Reshaping a minibinder for the small subunit of phenylpropionate dioxygenase

The target was the small subunit of a gammaproteobacterial phenylpropionate dioxygenase: MTNDKAISELLQFHRIQHLLHKEANLLDSWQLNDWLAMFTEDGSYFVPPTDVPAEVADPAKHLYYIADNRARLEERVIRLDKKTCHSEYPRSKVQHLIGNIFLDSEDEQGQMHVKAAFVVYRSKNGTTDTFMGNYDYVLRDEKGELKIVKKTCNLALNGLRPQAKISIIL

The starting design was a helical minibinder of 86 residues: GKLSKEELEKLIEEQKEKLKKKLRELKEEDEDAFIELNMYYQLASYDKESAKEIEEIVKEIEGSSEKAQKKALKELRKYIKLKEKQ

Here is the predicted structure of the unmutated complex.
């Protein structure tokens, strides 16, 4: 492996790490408009069902918890910003912990497929909910800026005491 | 009397489709309620024991549910009862 290739790969991974950590910081501080700006204009946000393996989950076939195109994601951000959003007004304390980040592949369009693990803690009204699982991202470089084309949050829910609401952005 | 395995599986699939229809309708009226009930549906689908545990949770919320949720809750209760017989 040449020195130039090794440096390029290191810089690419740094860009990916920074993007995911910045996203977590924006979400934890409820800077939702800045978070939304991290997505492409054709961006999407998914939380698939837990009764179907992640490999075969398809929003056209299965009943996702959340399946937002850009327009619906924009509406979600607007809703979360309102005092009438009773599930998140007053806003929960939220902490996203991101790890096990790696670039899985690049597709034919040059988009990066990135995987990561997450744990998201949500604290409100004296209780703390834990959401954990794995992210699948599709990222695109748009004029030197790395953007999110698709964010998929695969929940590792197998408990018999479900966290019944997904009122925050994972 | 007693339902055959094949008859029960057919009833479960029929009820699943009725439930999914009501959940899709609920999604357009109250997405938070949809997410909650869809999660209960999916957890109840794991096995008989899961269905029994989810039934207790669903019973607790039925008395306080809004009109939009009541139709989906009714279909969810029917689905759960079938899963408990499996």
């Amino acid at each position: 492996m040449t020195n130039d290739k090794a440096i390029s790969e290191l810089l690419q991974f740094h860009r990916i790490q920074h993007l995911l950590h910045k996203e977590a910081n924006l979400l934890d501080s409820w800077q939702l408009n800045d978070w939304l700006a991290m997505f492409t204009e054709d961006g999407s946000y998914f939380v698939p069902p837990t009764d179907v393996p992640a490999e075969v989950a398809d929003p056209a076939k299965h009943l996702y918890y959340i399946a937002d195109n850009r327009a619906r994601l924009e509406e979600r951000v607007i809703r979360l910003d309102k005092k009438t959003c009773h599930s998140e007004y007053p806003r929960s304390k939220v902490q996203h912990l991101i790890g096990n980040i790696f670039l899985d592949s690049e597709d034919e369009q040059g988009q990066m497929h990135v995987k990561a693990a997450f744990v998201v803690y949500r604290s409100k009204n004296g209780t703390t909910d834990t959401f954990m699982g794995n992210y699948d991202y599709v990222l695109r470089d748009e004029k030197g800026e790395l953007k999110i084309v698709k964010k998929t949050c695969n929940l590792a829910l197998n408990g018999l005491r479900p966290q019944a609401k997904i009122s925050i952005i994972l | 009397g007693k339902l055959s395995k094949e008859e029960l599986e057919k009833l479960i699939e029929e009820q699943k489709e009725k439930l999914k229809k009501k959940l899709r309708e609920l999604k357009e009226e109250d997405e938070d309620a949809f997410i909650e009930l869809n999660m209960y549906y999916q957890l109840a689908s794991y096995d008989k024991e899961s269905a029994k545990e989810i039934e207790e949770i669903v019973k607790e919320i039925e008395g306080s549910s809004e009109k939009a949720q009541k139709k989906a809750l009714k279909e969810l209760r029917k689905y759960i009862k079938l899963k408990e017989k499996q």

The site centred on a largely hydrophobic patch formed by the target's Pro49, Leu63, Tyr65 and Ile66, next to a loop running through Leu157, Pro162, Ala164 and Ile166. Charged target residues bordered it, including Asp51 in a loop and Arg76 and Arg79 on a helix. The binder made most of its contacts through helix 2, with smaller contributions from helices 1 and 3.

All structures and effects on binding described here were computed, and none was measured. Each variant was built from and compared with the incumbent, the best design up to that point.

1. Lys27→Leu replaced a lysine on binder helix 1 that had no consistent contact with the target. Predicted binding was much weaker, and the variant could not be placed reliably on the site. The starting contacts did not explain the loss.

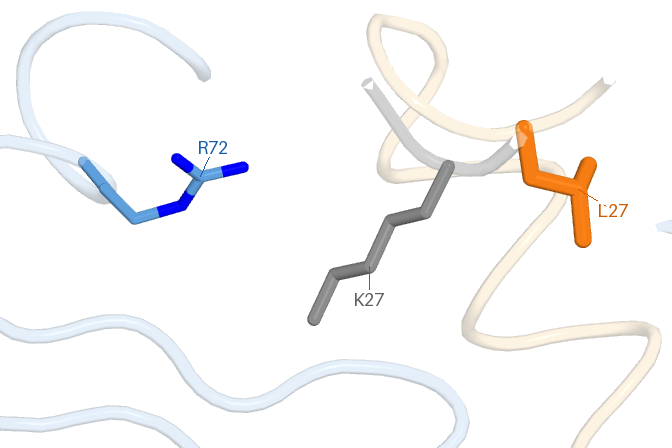
Lys27→Leu overlaid on the earlier pose near target Arg72, with the old side chain gray, the new one orange and the target blue. Each close-up shows one of several predicted models, with close polar atoms joined by dashes; the discussion ignores those that don't recur across predictions.

2. In Lys20→Glu/Glu31→Gln/Tyr40→Phe, the lysine had grazed target Leu63 and the tyrosine had rested on Ala164. Binder Glu31 had formed salt bridges with target Arg76 and Arg79, despite the like charge of Asp68 nearby. The combination was predicted to be severely damaging and gave no dependable complex. Neutral glutamine cannot form salt bridges, a plausible cause, although it was not tested alone.

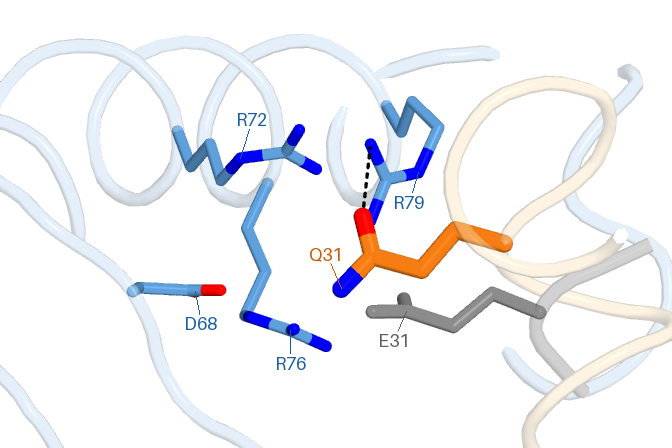
Glu31→Gln among target Asp68, Arg72, Arg76 and Arg79.

3. Arg24→Ala/Ile35→Arg/Ile54→Met changed an arginine that brushed target Leu63, an isoleucine nestled against Tyr65, Ile66 and Ile166, and a helix 3 isoleucine with no regular partner. This variant was predicted to bind far more weakly, and its position was uncertain. Putting a charge among the hydrophobic groups around binder position 35 may have been costly.

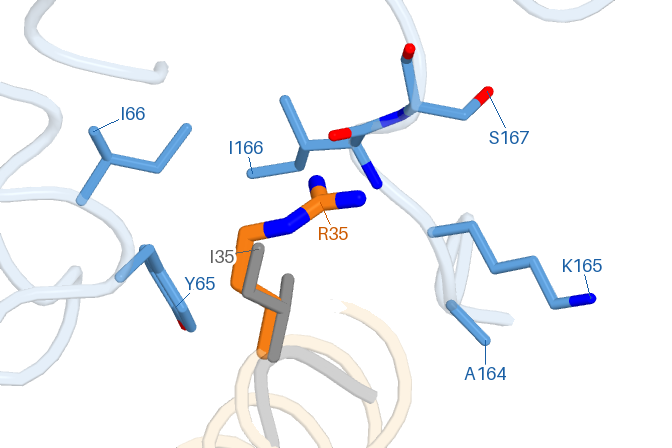
Ile35→Arg overlaid on the earlier pose, with target Tyr65, Ile66 and Ile166.

4. Next came Gln15→Glu/Gln42→His/Tyr46→Glu. Binder Gln15 had no lasting contact, Gln42 lay against target Pro49, Asp51 and Tyr65, and Tyr46 hydrogen-bonded to the backbone of target Leu157. Predicted binding was weaker, with no clear arrangement of the two chains. Histidine may have fitted poorly, or the shorter glutamate may have failed to replace tyrosine's hydrogen bond.

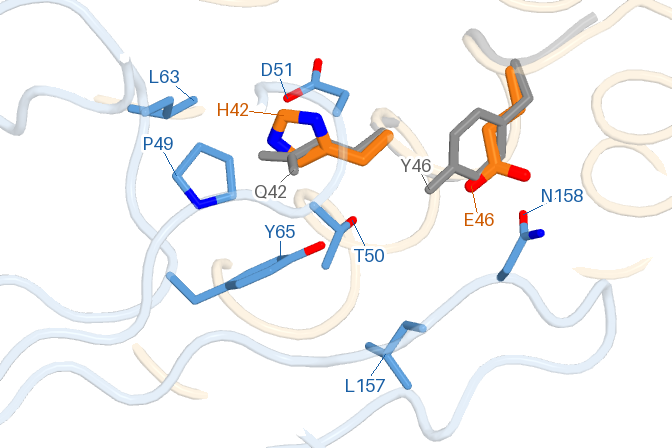
Gln42→His/Tyr46→Glu on the earlier pose, with target Pro49, Asp51, Tyr65 and Leu157.

5. Met39→Phe/Gln42→Asn/Tyr46→Met altered the same two helix 2 positions, along with a methionine that touched target Tyr65, Leu157, Ala164 and Ile166. The set was predicted to be damaging, and no new contacts could be trusted. A rigid ring might not suit the space that flexible methionine filled, but the three effects could not be separated.

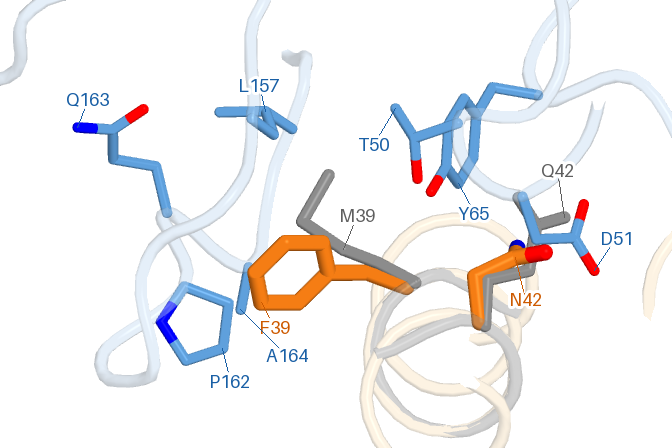
Met39→Phe/Gln42→Asn on the earlier pose, with target Asp51, Tyr65, Leu157 and Ala164.

6. Phe34→Val/Ile35→Leu/Tyr46→Arg involved the ring resting on target Leu63, the isoleucine beside Tyr65, Ile66 and Ile166, and the hydrogen bond to Leu157. Predicted binding fell sharply, leaving no credible binding geometry. Valine is smaller than phenylalanine and less suited to a helix, so poorer coverage of target Leu63 was one possible contributor.

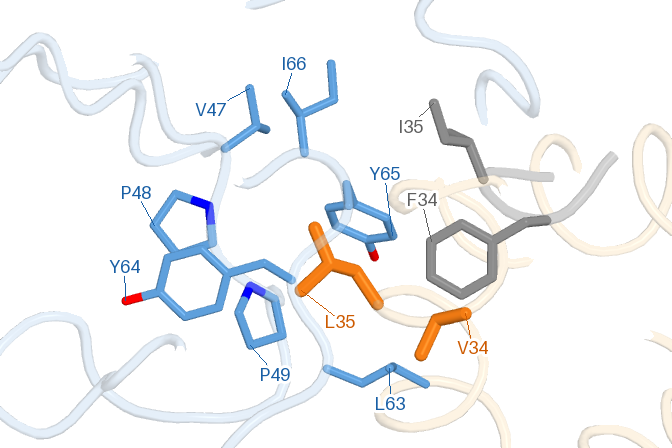
Phe34→Val/Ile35→Leu on the earlier pose, with target Leu63, Tyr65 and Ile66.

7. Asn38→Met replaced a polar helix 2 residue that lay against target Leu63 and Tyr65 and hydrogen-bonded to the Leu63 backbone. Predicted binding was much stronger, and the variant became the incumbent. Methionine kept both packing partners, reached target Pro49 and made a backbone hydrogen bond to Tyr65. Elsewhere, binder Lys27 gained a hydrogen bond to the backbone of target Tyr64, Phe34 met that same tyrosine, and Ile35 exchanged target Tyr65 for Lys165. A longer, nonpolar side chain apparently suited this patch well enough to outweigh the loss of asparagine's hydrogen bond.

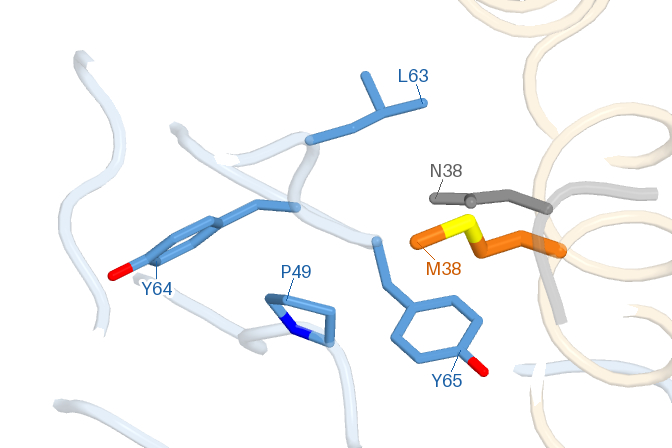
Asn38→Met beside target Pro49, Leu63, Tyr64 and Tyr65.

8. Arg24→Ile/Glu36→Lys/Met38→Lys changed the new methionine and two residues that now touched target Leu63 and Ala164, respectively. The variant was predicted to bind much more weakly and had no settled placement. Lysine at 38 would bring charge into the hydrophobic patch, while lysine at 36 might repel target Lys165.

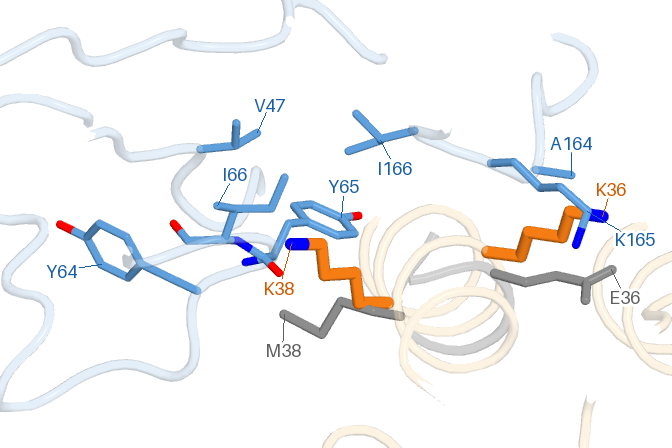
Glu36→Lys/Met38→Lys on the earlier pose, with target Tyr65, Ala164 and Lys165.

9. Glu31→Pro/Tyr41→Glu/Glu53→Ile replaced the partner of target Arg76 and Arg79, a tyrosine hydrogen-bonded to target Asp51, and a glutamate with no steady contact in this incumbent. The predicted damage was large, and the complex was poorly defined. Proline removes the salt bridges and can distort a helix, and glutamate at 41 would face another acid. Any of these could have contributed.

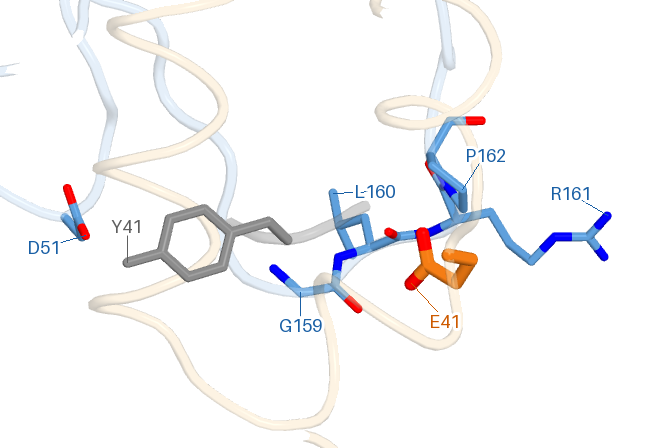
Tyr41→Glu on the earlier pose, with target Asp51, Leu160 and Pro162.

10. Before Lys27→Thr/Tyr46→Phe/Ile54→Val, the lysine bonded to the backbone of target Tyr64, while the other two residues leaned on target Asn158 and Pro162. Predicted binding was far weaker, with no reliable structure to inspect. Each substitution shortened a side chain, and threonine in particular probably could not reach as far as the target backbone.

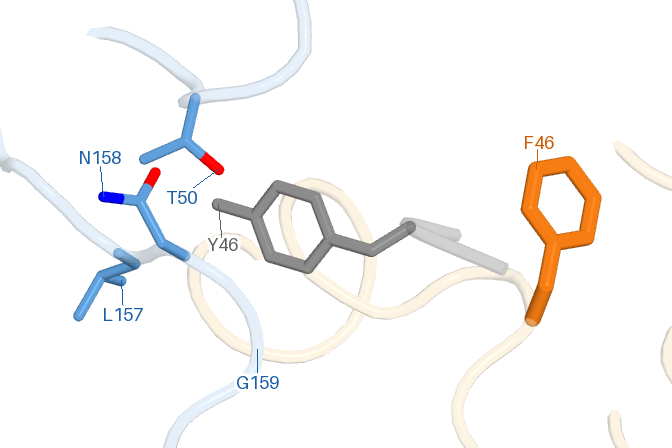
Tyr46→Phe on the earlier pose, with target Leu157, Asn158 and Gly159.

11. In Ile35→Leu/Met38→Phe/Tyr46→Met, the isoleucine had touched target Lys165 and Ile166, the methionine Pro49, Leu63 and Tyr65, and the tyrosine Asn158. The combination was predicted to be advantageous, and all three substitutions were carried forward. Phe38 kept methionine's packing partners and added target Tyr64, though without the backbone hydrogen bond. Leu35 lay against target Tyr65, and Met46 stayed on Asn158. Binder Phe34 and Gln42 lost their packing against target Tyr64 and Thr50, respectively. Broader coverage of the central patch may have explained the gain, which belonged to the set as a whole.

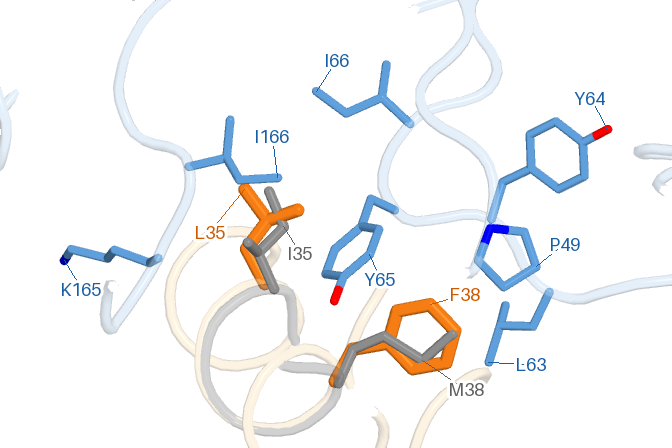
Ile35→Leu/Met38→Phe with target Pro49, Leu63, Tyr64, Tyr65 and Ile166.

12. Phe38→Asn/Gln42→His/Met46→Glu exchanged the ring on the central patch, a glutamine hydrogen-bonded to target Thr50 and Asp51, and the methionine on Asn158. Much weaker binding was predicted, and the binder's orientation was unresolved. Returning to asparagine at 38 likely gave up hydrophobic packing. The histidine and glutamate had also appeared together in variant 4, so they may have shared the blame.

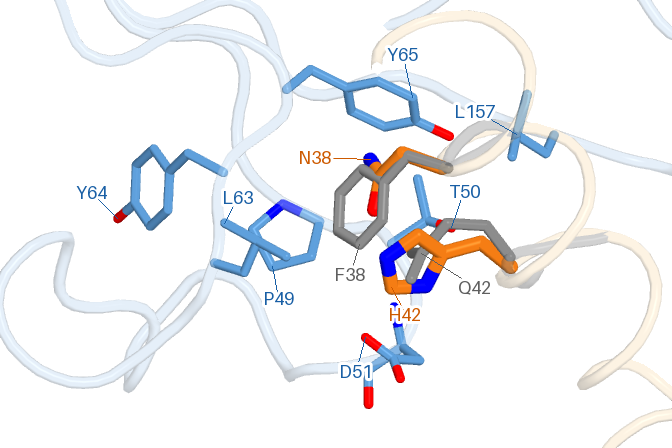
Phe38→Asn/Gln42→His on the earlier pose, with target Thr50, Asp51, Leu63 and Tyr65.

13. Glu28→Tyr/Met46→His/Glu53→Ser altered a glutamate salt-bridged to target Arg72, the methionine beside Asn158, and a glutamate without a regular partner. This was predicted to be highly damaging and yielded no convincing complex. Loss of the charge pair with Arg72 was a reasonable suspect, though histidine might also have fitted badly.

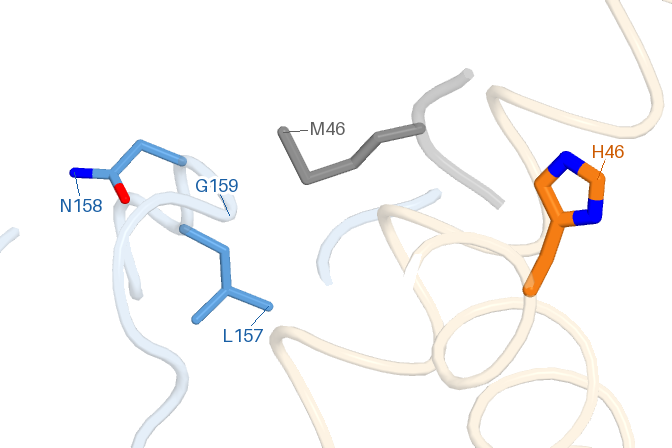
Met46→His on the earlier pose, with target Leu157, Asn158 and Gly159.

14. Arg24→Ile/Lys27→Leu/Met46→Phe replaced the binder's contacts with target Leu63, the Tyr64 backbone and Asn158, respectively. The variant was predicted to bind far more weakly, and its contacts could not be assigned. Leucine's side chain cannot donate lysine's hydrogen bond, but it had also been costly in variant 1, before that bond appeared, so the bond was probably only part of the explanation.

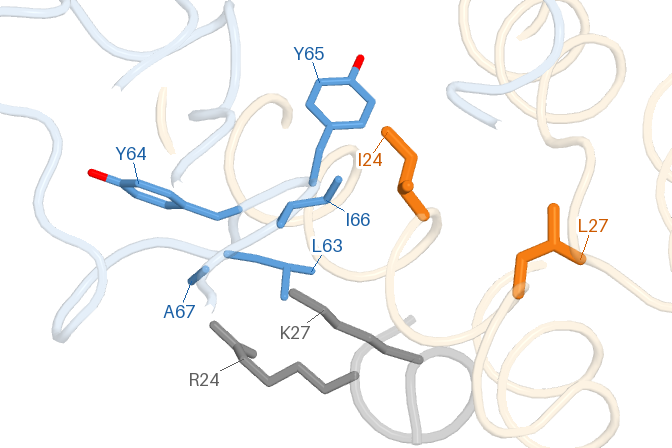
Arg24→Ile/Lys27→Leu on the earlier pose, with target Leu63, Tyr64 and Tyr65.

15. Phe38→Val changed only the ring that covered target Pro49, Leu63, Tyr64 and Tyr65. Predicted binding dropped steeply, and no well-defined complex remained. Hydrophobicity alone was apparently insufficient here: short, branched valine probably lacked the reach of methionine or phenylalanine.

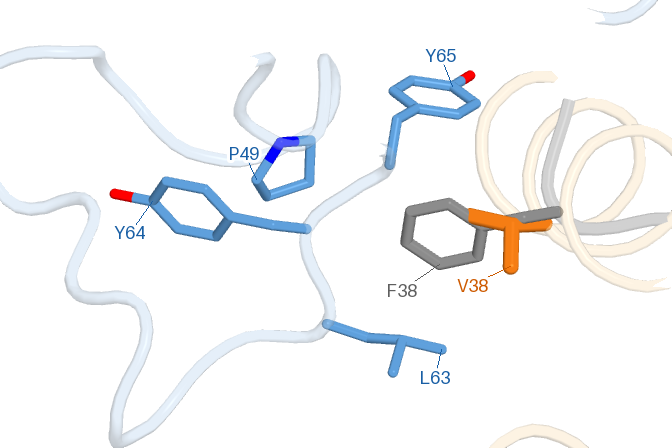
Phe38→Val beside target Pro49, Leu63, Tyr64 and Tyr65.

16. In Lys27→Asn/Phe34→Arg/Ile57→Phe, the lysine had bonded to the backbone of target Tyr64, the phenylalanine had covered Leu63 and Tyr65, and the isoleucine had touched Pro162. Predicted binding was much weaker, with the binder's placement in doubt. A charge on the hydrophobic patch, a shorter donor at 27 or crowding at target Pro162 could each have mattered.

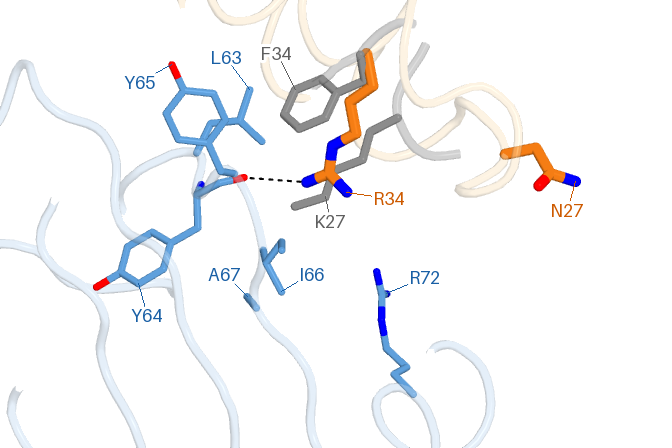
Lys27→Asn/Phe34→Arg with target Leu63, Tyr64, Tyr65 and Arg72.

17. Glu28→Phe replaced just the helix 1 glutamate paired with target Arg72. The substitution was predicted to be very damaging and left no trustworthy view of the interface. Together with variant 13, it suggested that an aromatic ring could not stand in for a negative charge opposite this arginine.

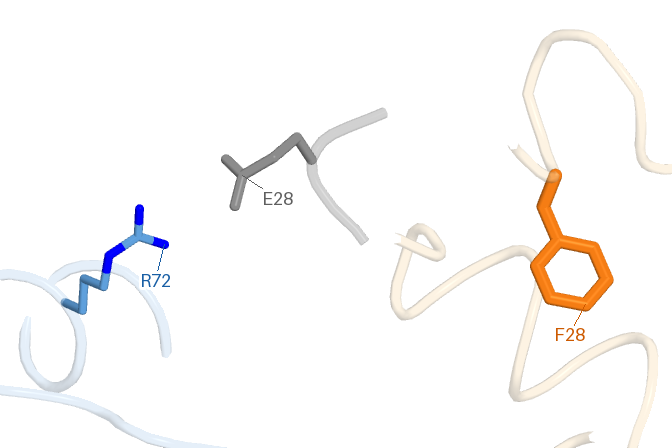
Glu28→Phe on the earlier pose, near target Arg72.

18. Gln42→Asn/Leu43→Tyr/Ser64→Thr changed a glutamine that hydrogen-bonded to target Thr50 and Asp51 and lay against Pro49 and Tyr65, a leucine on Pro162, and a helix 3 serine with no consistent contact. The variant was predicted to bind more tightly and became the incumbent. Asn42 kept the bonds to the backbones of target Thr50 and Asp51 and to the Thr50 side chain, and exchanged the Asp51 side chain for Tyr65 as a bonding partner. Tyr43 lay over target Gly159 and Leu160, while Thr64 found no steady partner. Target Asp51 gained a salt bridge from binder Lys20 and packing from Tyr41. A better fit to both loops was a plausible reason, but no substitution was isolated, and Asn42 had also been part of the unfavorable variant 5.

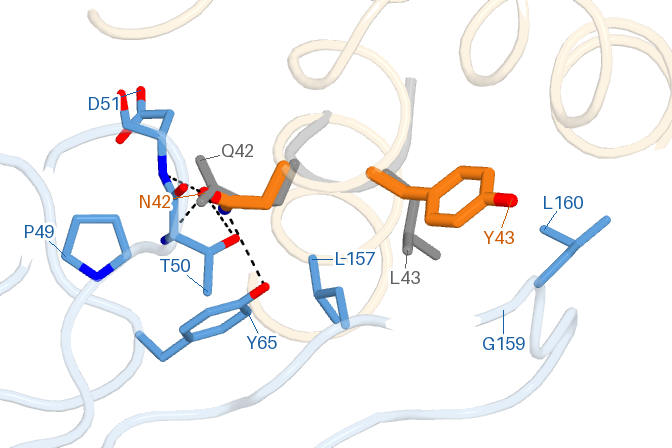
Gln42→Asn/Leu43→Tyr with target Thr50, Asp51, Tyr65, Gly159 and Leu160.

Variant 18 was the best design overall, with a confidently modelled interface and much stronger predicted binding than the start. It carried Ile35→Leu/Asn38→Phe/Gln42→Asn/Leu43→Tyr/Tyr46→Met/Ser64→Thr.

Its sequence was: GKLSKEELEKLIEEQKEKLKKKLRELKEEDEDAFLELFMYYNYASMDKESAKEIEEIVKEIEGTSEKAQKKALKELRKYIKLKEKQ

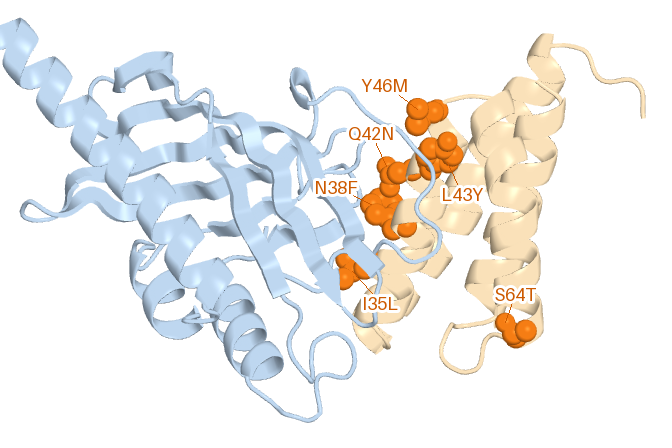
The final complex, with the target pale blue, the binder pale orange and side chains that differ from the start as orange spheres.

Above all, the predictions favored a large nonpolar side chain at binder position 38, covering target Pro49, Leu63 and Tyr65. Methionine there gave the only gain traced to one substitution, and phenylalanine served in the best design. Binder Phe34, Leu35 and Met39 completed this hydrophobic face. With less certainty about their individual roles, the predictions also favored a small hydrogen-bonding amide at 42 facing target Thr50 and Asp51, and Tyr43 and Met46 along the target loop from Leu157 to Leu160.

Around that core, they favored keeping acids at binder positions 28 and 31, toward the target's helical arginines, although the salt bridge from Glu28 was not among the final contacts. They also favored retaining Lys27 by the backbone of target Tyr64 and Tyr65, and Lys20 and Tyr41 by target Asp51. The clearest choices to avoid were a short side chain at 38, leucine at 27 and an aromatic ring at 28. Charges at 34, 35 or 38 also looked unfavorable, though they were only tried alongside other substitutions.